Side-chain swaps in a nanobody against a 4-oxalocrotonate tautomerase family enzyme

The site on this 4-oxalocrotonate tautomerase family enzyme is a mostly helical surface where charged and polar side chains lie among aliphatic ones. A binder must cover that mixture while making up for the water it strips from each polar group. The binder here is a nanobody of 123 residues. Its complexes with the target are modeled and its binding outcomes are predicted from them, so neither is measured.

Target sequence: MPHIVVHVSGQSDPATNRRIVDSVAQLTQSVLGKKLPVIAITLQHIPHDLWFIGGQPLSELGKNAFHLDISVTDETNTKAEKARFIREIYASFQQILGELHECSYVHVIDARAAAYGYGGATQEYRHQKAGL

Starting nanobody sequence: EVQLVESGGGLVQPGGSLRLSCAASGFDISGYYMSWVRQAPGKGLEWIGVIYLFGSTEYNPSLKSLVTISRDNSKNTLYLQMNSLRAEDTATYYCARHLVGSYAYDPGGFDIWGQGTTVTVSS

Backbone model:
Amino acid sequence: MPHIVVHVSGQSDPATNRRIVDSVAQLTQSVLGKKLPVIAITLQHIPHDLWFIGGQPLSELGKNAFHLDISVTDETNTKAEKARFIREIYASFQQILGELHECSYVHVIDARAAAYGYGGATQEYRHQKAGL
Amino acid sequence: EVQLVESGGGLVQPGGSLRLSCAASGFDISGYYMSWVRQAPGKGLEWIGVIYLFGSTEYNPSLKSLVTISRDNSKNTLYLQMNSLRAEDTATYYCARHLVGSYAYDPGGFDIWGQGTTVTVSS
Repeated sequence: MPHIVVHVSGQSDPATNRRIVDSVAQLTQSVLGKKLPVIAITLQHIPHDLWFIGGQPLSELGKNAFHLDISVTDETNTKAEKARFIREIYASFQQILGELHECSYVHVIDARAAAYGYGGATQEYRHQKAGL
Repeated sequence: EVQLVESGGGLVQPGGSLRLSCAASGFDISGYYMSWVRQAPGKGLEWIGVIYLFGSTEYNPSLKSLVTISRDNSKNTLYLQMNSLRAEDTATYYCARHLVGSYAYDPGGFDIWGQGTTVTVSS
């Protein structure tokens, strides 16, 4: 099930953080078919003067940025679903942050079921326990 | 079929309270932002508020002290609690489902609407 790491430019703001978490969780469920209760999201905020694109800090570029890594169990999502997720996540962050630098990355990481898990169990174990 | 059906409207005296329900079918409300919207006779639509995936809410600032939105995911039902009702709260009340990813609360931000339930506040 998905674990998600988000880096966001700027200062932490509770209202913005809530919007990010709600949007990322909704798209992870609606596009990738993952269950809301097991979607784990962490946020880390990086000041604009510490985030560089093309050698220039975001503070000089006048832009915002994000970076999102999501791990999913391999063979549970199609190429088309991943492409839609990448597109819709980017569009959502553009609405939430505004002035978004296009070098904001979404990385969908296919994890081998035997090497990925939560609650102390592999996804391979959970698959076989379900009789599949 | 995807449907939203409001209920609980009726006649209520000024100062009274009322709870409206919105039963959803054909989809799980737990995965969508859900709003209440109202329309007074001869007036335009007025957004009341929204509930997000994890239960946080936002309200129209002019109504914030008078309303509470909640939901029960096990019953697939959205609620609007209204208190201290006034004659100007007479309206048809709608529940609406947001387009996925939409924070807009004008009519273009919703893809499914209920038929509405009418509340009349009168002595």

Residues are numbered sequentially along each chain, not by an antibody scheme. Every swap is in the binder, and each mutant is built from and compared with the template, the best design so far.

Mutant 1. Y33F removes the hydroxyl from CDR1 Tyr33, which lies against target Asp22 and Gln26 and hydrogen-bonds to the backbone of target Ser23. For Y33F, predicted binding to the target is about steady, and the template is unchanged. Phe33 gives up the hydrogen bond but still meets Asp22 and Gln26, suggesting that the ring matters more than its hydroxyl.

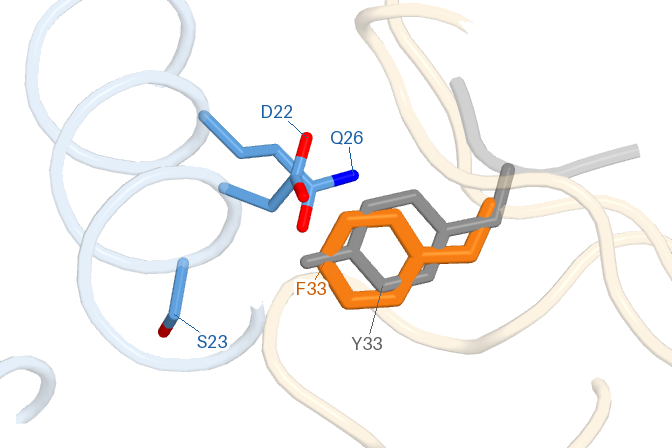
Y33F beside target Asp22, Ser23 and Gln26, with the old side chain in gray, the new one in orange and target residues in blue. Throughout, dashed lines are the polar contacts of just the one model drawn; the text goes by what most predictions agree on, which may be fewer bonds.

Mutant 2. Y52H puts an imidazole in place of the phenol of CDR2 Tyr52, which rests on target Asp22. The swap is predicted to render the binder less potent at binding than the template, and is dropped. The model cannot place His52 reliably. A smaller, more polar ring may cover this part of the helix less well.

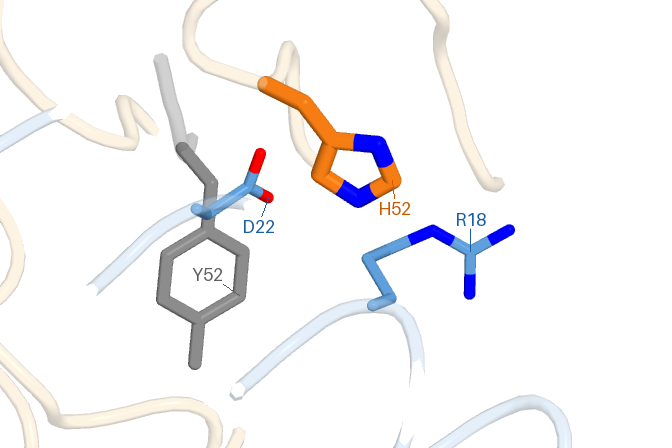
Y52H with target Arg18 and Asp22.

Mutant 3. F54Q exchanges CDR2 Phe54, which covers target Ala25, for a flexible amide. The computed classification is strongly affinity-reducing, so Phe54 stays. No dependable pose emerges. An alanine methyl group offers an amide no hydrogen-bonding partner, so lost nonpolar contact is a likely cause.

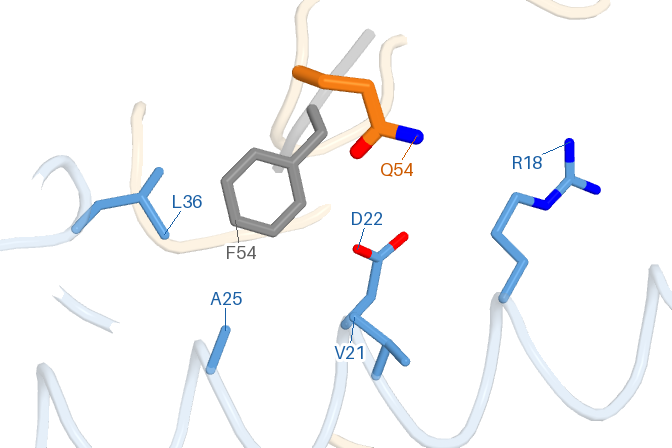
F54Q among target Arg18, Val21, Asp22, Ala25 and Leu36.

Mutant 4. Y32H+Y33M changes adjacent CDR1 residues: Tyr32 grazes target Gln26, while Tyr33 contacts target Asp22, Gln26 and the Ser23 backbone. The predicted effect on binding, judged against the template, is a reduction, and neither swap is kept. The new contacts are uncertain. Flexible methionine may substitute poorly for a flat ring, but its effect cannot be separated from that of His32.

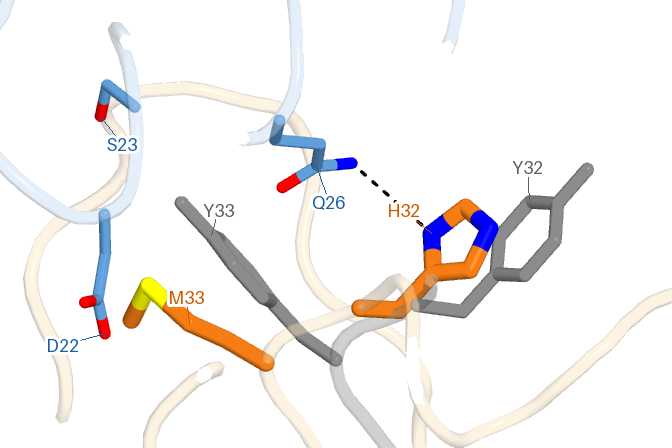
Y32H+Y33M near target Asp22, Ser23 and Gln26.

Mutant 5. F54K introduces a positive charge where Phe54 meets target Ala25. Engineered into the template, it greatly loosens modeled binding and is discarded. Lys54 has no trustworthy placement. As with glutamine, a polar tip replaces the ring, and the lysine methylenes apparently cannot make up for the lost hydrophobic surface.

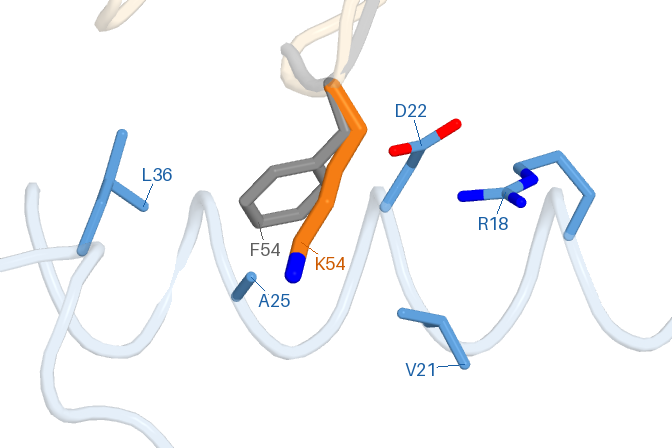
F54K laid onto the template's pose, with target Val21, Asp22, Ala25 and Leu36.

Mutant 6. G31N+Y33F adds a side chain to Gly31, whose backbone hydrogen-bonds to target Gln26, and removes the Tyr33 hydroxyl near target Ser23. Relative to the template, the pair seems to leave predicted complex formation about unaffected, and is not adopted. Asn31 keeps the backbone bond and reaches target Gln29, while Phe33 stays on target Asp22 and Gln26 without the Ser23 bond. Since Y33F alone is neutral, the added contact appears to be worth little.

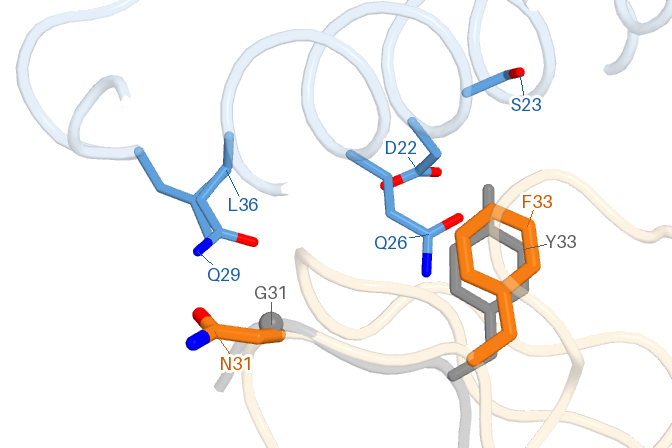
G31N+Y33F with target Asp22, Ser23, Gln26 and Gln29.

Mutant 7. Y32L+L53H replaces Tyr32, in light contact with target Gln26, and CDR2 Leu53, which sits against target Ala25 and Gln26. For this pair, expected binding is far lower, and the template stands. Neither new side chain can be located with confidence. Histidine may be too polar for the surface around Ala25, although losing the Tyr32 ring could also unsettle CDR1.

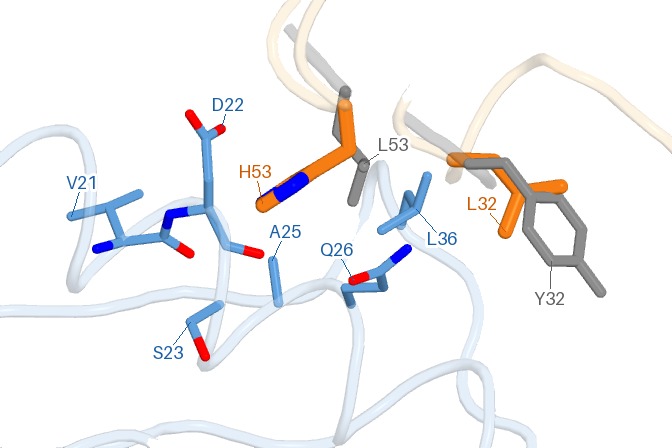
Y32L+L53H laid onto the template's pose, with target Asp22, Ala25, Gln26 and Leu36.

Mutant 8. S30T adds a methyl group to binder Ser30, a CDR1 residue that just brushes target Leu36. By prediction, it renders the binder less potent at binding than the template, so serine remains. The pose is unresolved, and so marginal a starting contact does not explain the loss.

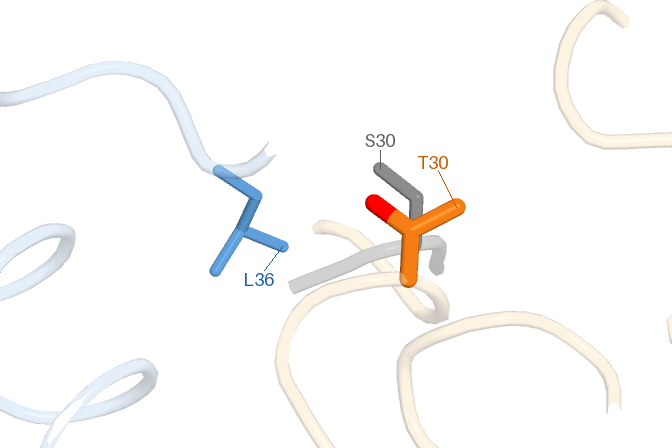
S30T next to target Leu36.

Mutant 9. Y33N+S56L shrinks Tyr33, which spans target Asp22, Ser23 and Gln26, and enlarges CDR2 Ser56, which skims target Arg18 and Asp22. The computed classification is affinity-reducing, and both swaps are set aside. No reliable contacts can be read from the model. Loss of the ring at 33 is a plausible cause, but Leu56 may contribute.

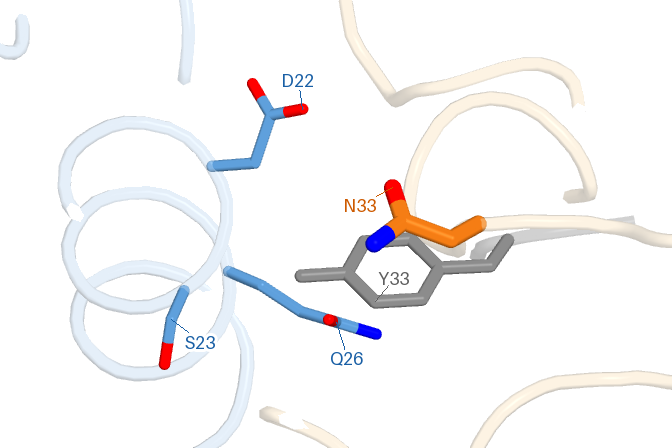
The Y33N swap with target Asp22, Ser23 and Gln26.

Mutant 10. Y33S keeps a hydroxyl but removes the ring that lies on target Asp22 and Gln26. Its predicted effect on binding is a reduction, and the template is retained. Although the new pose is uncertain, this single swap is informative beside Y33F: phenylalanine can stand in for tyrosine and serine cannot, so the position probably needs the ring's bulk.

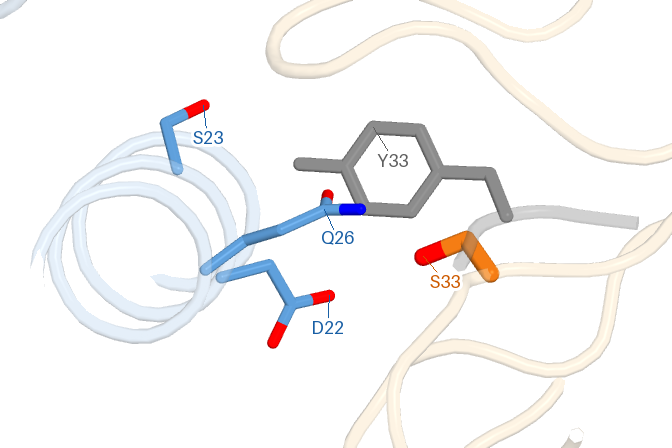
Y33S with target Asp22, Ser23 and Gln26.

Mutant 11. Y52H+L53N alters CDR2 neighbors, Tyr52 on target Asp22 and Leu53 on target Ala25 and Gln26. Built into the template, the pair sharply loosens predicted binding and is not carried forward. The model settles on no clear arrangement. The loss exceeds that of Y52H alone, which implicates Asn53, at least alongside His52. Asparagine is near leucine in shape, so its polarity is the likely problem.

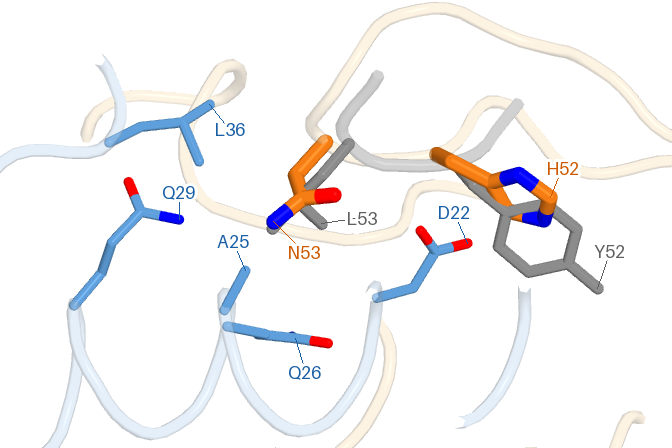
Y52H+L53N with target Asp22, Ala25, Gln26, Gln29 and Leu36.

Mutant 12. Y33F+Y103F removes the hydroxyls of Tyr33, bonded to the target Ser23 backbone, and CDR3 Tyr103, which leans on target Arg19 and hydrogen-bonds to its backbone. Relative to the template, the pair seems to strongly favor complex formation in the model, and it becomes the new template. Phe33 still contacts target Asp22 and Gln26. Phe103 loses the bond to Arg19 but stays against it, adds contact with target Ser23, Gln95 and Ile96, and forms a backbone hydrogen bond to Gln95. In CDR2, Leu53 and Phe54 gain backbone hydrogen bonds to target Asp22, and Phe54 also presses against it. Because Y33F alone is neutral, Y103F probably drives the gain, though the swaps may cooperate. With no hydroxyl to satisfy, the ring may settle between the target's helices and let the other loops seat more closely.

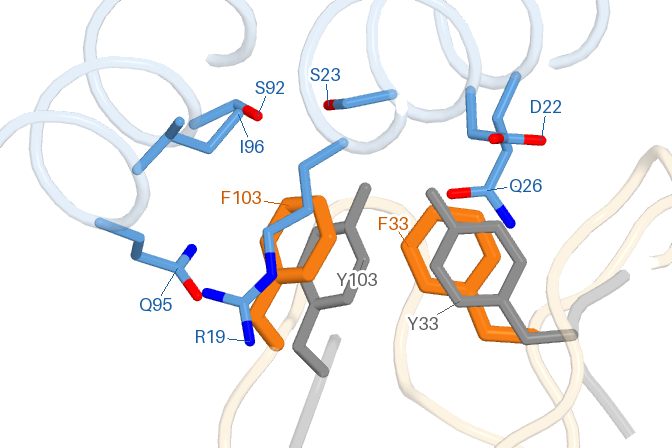
Y33F+Y103F with target Arg19, Asp22, Ser23, Gln26, Gln95 and Ile96.

Mutant 13. S56N+F103G changes Ser56, at the fringe of target Arg18 and Asp22, and deletes the Phe103 ring from among target Arg19, Ser23, Gln95 and Ile96. For this pair, predicted binding is much lower, and the template holds. Asn56 lies against Arg18, while Gly103 retains only the backbone bond to Gln95. Binder Phe54 loses its side-chain contact with target Asp22, and binder Tyr105 its hydrogen bond to target Arg19. The space vacated by the ring is the likelier cause, although neither swap is tested alone.

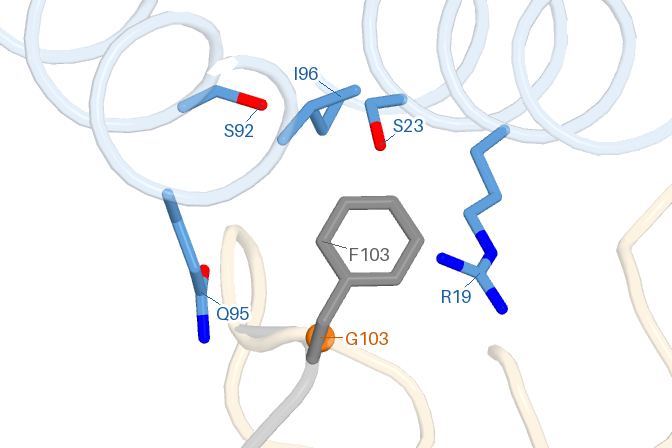
The F103G swap with target Arg19, Ser23, Ser92, Gln95 and Ile96.

Mutant 14. F103E places a carboxylate where Phe103 touches target Arg19, Ser23, Gln95 and Ile96. It is expected to render the binder far less potent at binding than the template, so Phe103 is kept. The position of Glu103 is undetermined. Any attraction to Arg19 apparently fails to offset losing the ring and desolvating a charge near Ile96.

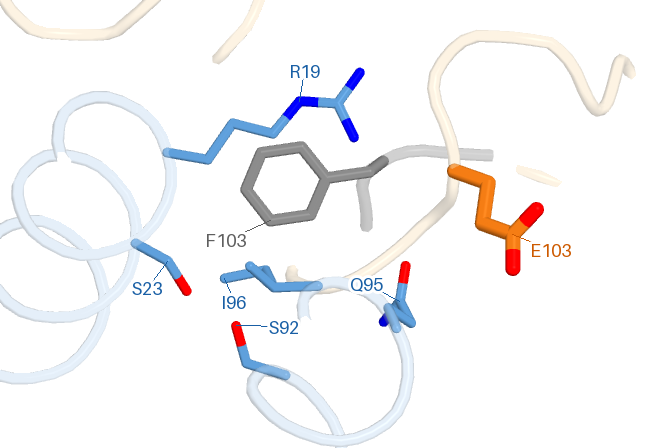
F103E laid onto the template's pose, with target Arg19, Ser23, Gln95 and Ile96.

Mutant 15. G101K gives a long, charged side chain to CDR3 Gly101, whose backbone hydrogen-bonds to target Gln26. The computed classification is strongly affinity-reducing, and glycine stays. Lys101 keeps that bond and reaches target Leu27, Ala91 and Ser92. However, binder Leu53 comes away from target Leu36, and binder Phe54 loses both its backbone bond and its packing with target Asp22. Making room for lysine probably shifts the nanobody at the expense of CDR2.

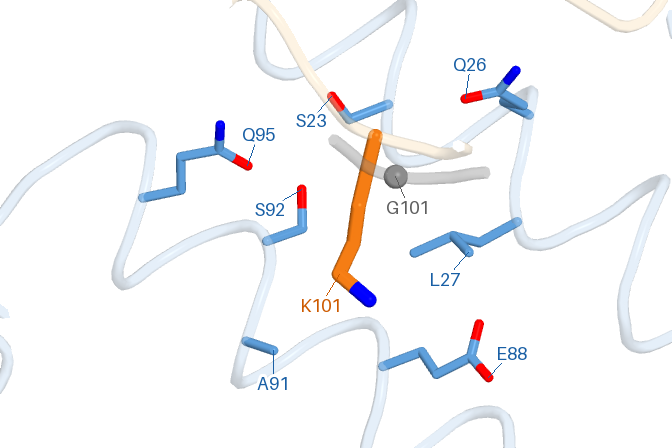
G101K with target Gln26, Leu27, Glu88, Ala91 and Ser92.

Mutant 16. G31N, now on its own, replaces the glycine whose backbone bonds to target Gln26. Its predicted effect on binding, judged against the template, is roughly neutral, and it is not taken up. Asn31 preserves the bond and both touches and hydrogen-bonds to target Gln29, while binder Phe103 loses its packing against target Gln95. As in mutant 6, reaching Gln29 brings no clear gain, perhaps because water serves these amides about as well.

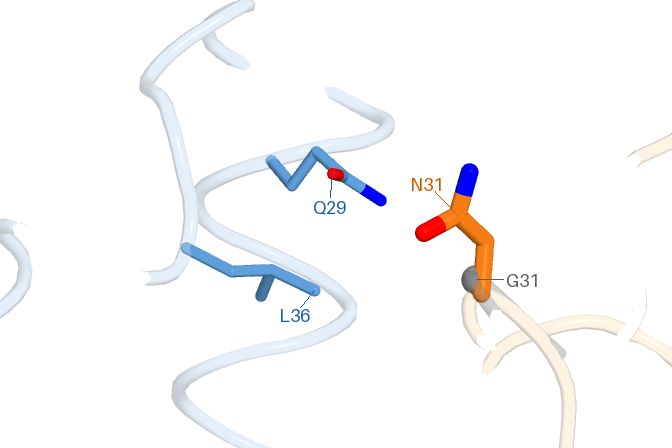
G31N with target Gln29 and Leu36.

Mutant 17. Y52L substitutes a branched aliphatic side chain for Tyr52, which rests on target Asp22. Engineered into the template, it tightens predicted binding, and this mutant becomes the template. Leu52 contacts target Arg19 as well as Asp22. Other binder residues gain target contacts too: Phe33 with Ser23, Leu53 with Asp22, and Val100 with Leu27. The Phe103 ring no longer lies against target Gln95. Since histidine at 52 is unfavorable, smaller size alone is not enough, and a side chain both compact and nonpolar seems to allow a closer fit.

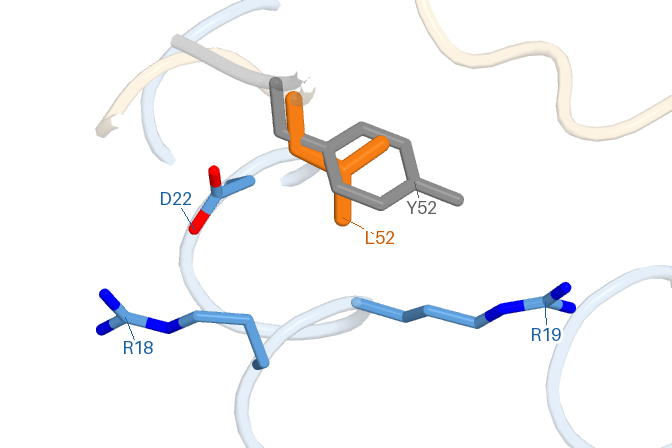
Y52L with target Arg18, Arg19 and Asp22.

Mutant 18. F54E+S56V replaces Phe54, which covers target Asp22 and Ala25 and bonds to Asp22 through its backbone, and Ser56, now against target Arg18. Relative to the template, the pair seems to strongly disfavor modeled complex formation, and is dropped. No credible pose is obtained. Glu54 may be repelled by Asp22, and the loss matches the other polar swaps at 54, but a share for Val56 cannot be excluded.

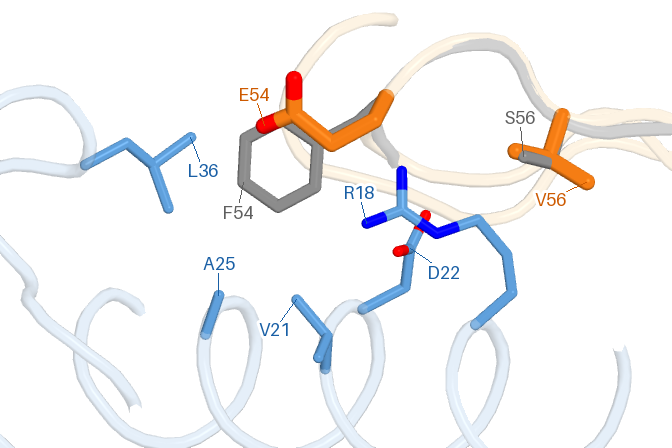
F54E+S56V laid onto the template's pose, with target Arg18, Val21, Asp22 and Ala25.

The best design is mutant 17, which carries Y33F+Y52L+Y103F. It is predicted to bind far better than the starting nanobody, and its interface is modeled with confidence.

Final nanobody sequence: EVQLVESGGGLVQPGGSLRLSCAASGFDISGYFMSWVRQAPGKGLEWIGVILLFGSTEYNPSLKSLVTISRDNSKNTLYLQMNSLRAEDTATYYCARHLVGSFAYDPGGFDIWGQGTTVTVSS

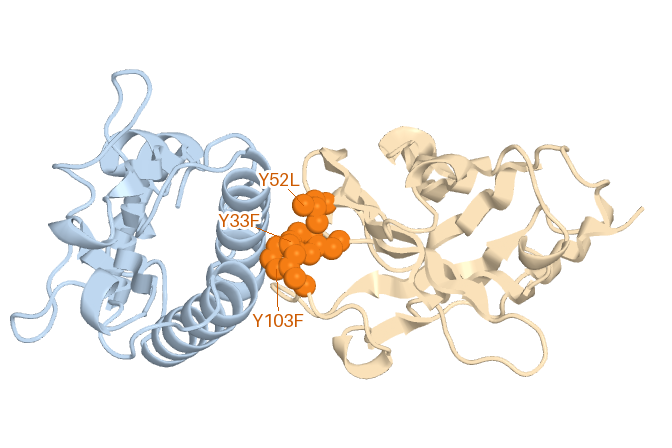
The whole final complex, with the target in pale blue, the binder in pale orange and the side chains changed by Y33F+Y52L+Y103F as orange spheres.

For this target, the predictions favor nonpolar side chains laid along the helix that runs from target Arg18 to Ser30, with the binder's backbone supplying much of the hydrogen bonding. In CDR3, they favor phenylalanine at 103, bridging target Arg19 and Ser23 to Ile96, and glycine at 101, bonded to target Gln26 and Ser92. In CDR2, they favor a compact aliphatic residue at 52, leucine at 53 and phenylalanine at 54, which together cover target Asp22 and Ala25. In CDR1, position 33 appears to need an aromatic ring, with the hydroxyl optional. Binder Val100 adds nonpolar contact, and binder Glu58 and Tyr105 engage target Arg19 by salt bridge and hydrogen bond respectively, though these positions are untested.

The predictions argue against polar or charged replacements at 52 to 54, small residues at 33, removal of the ring at 103, lysine at 101 and threonine at binder position 30. An added contact is no guarantee of a gain: the favored changes are those that also bring neighboring binder residues against the target.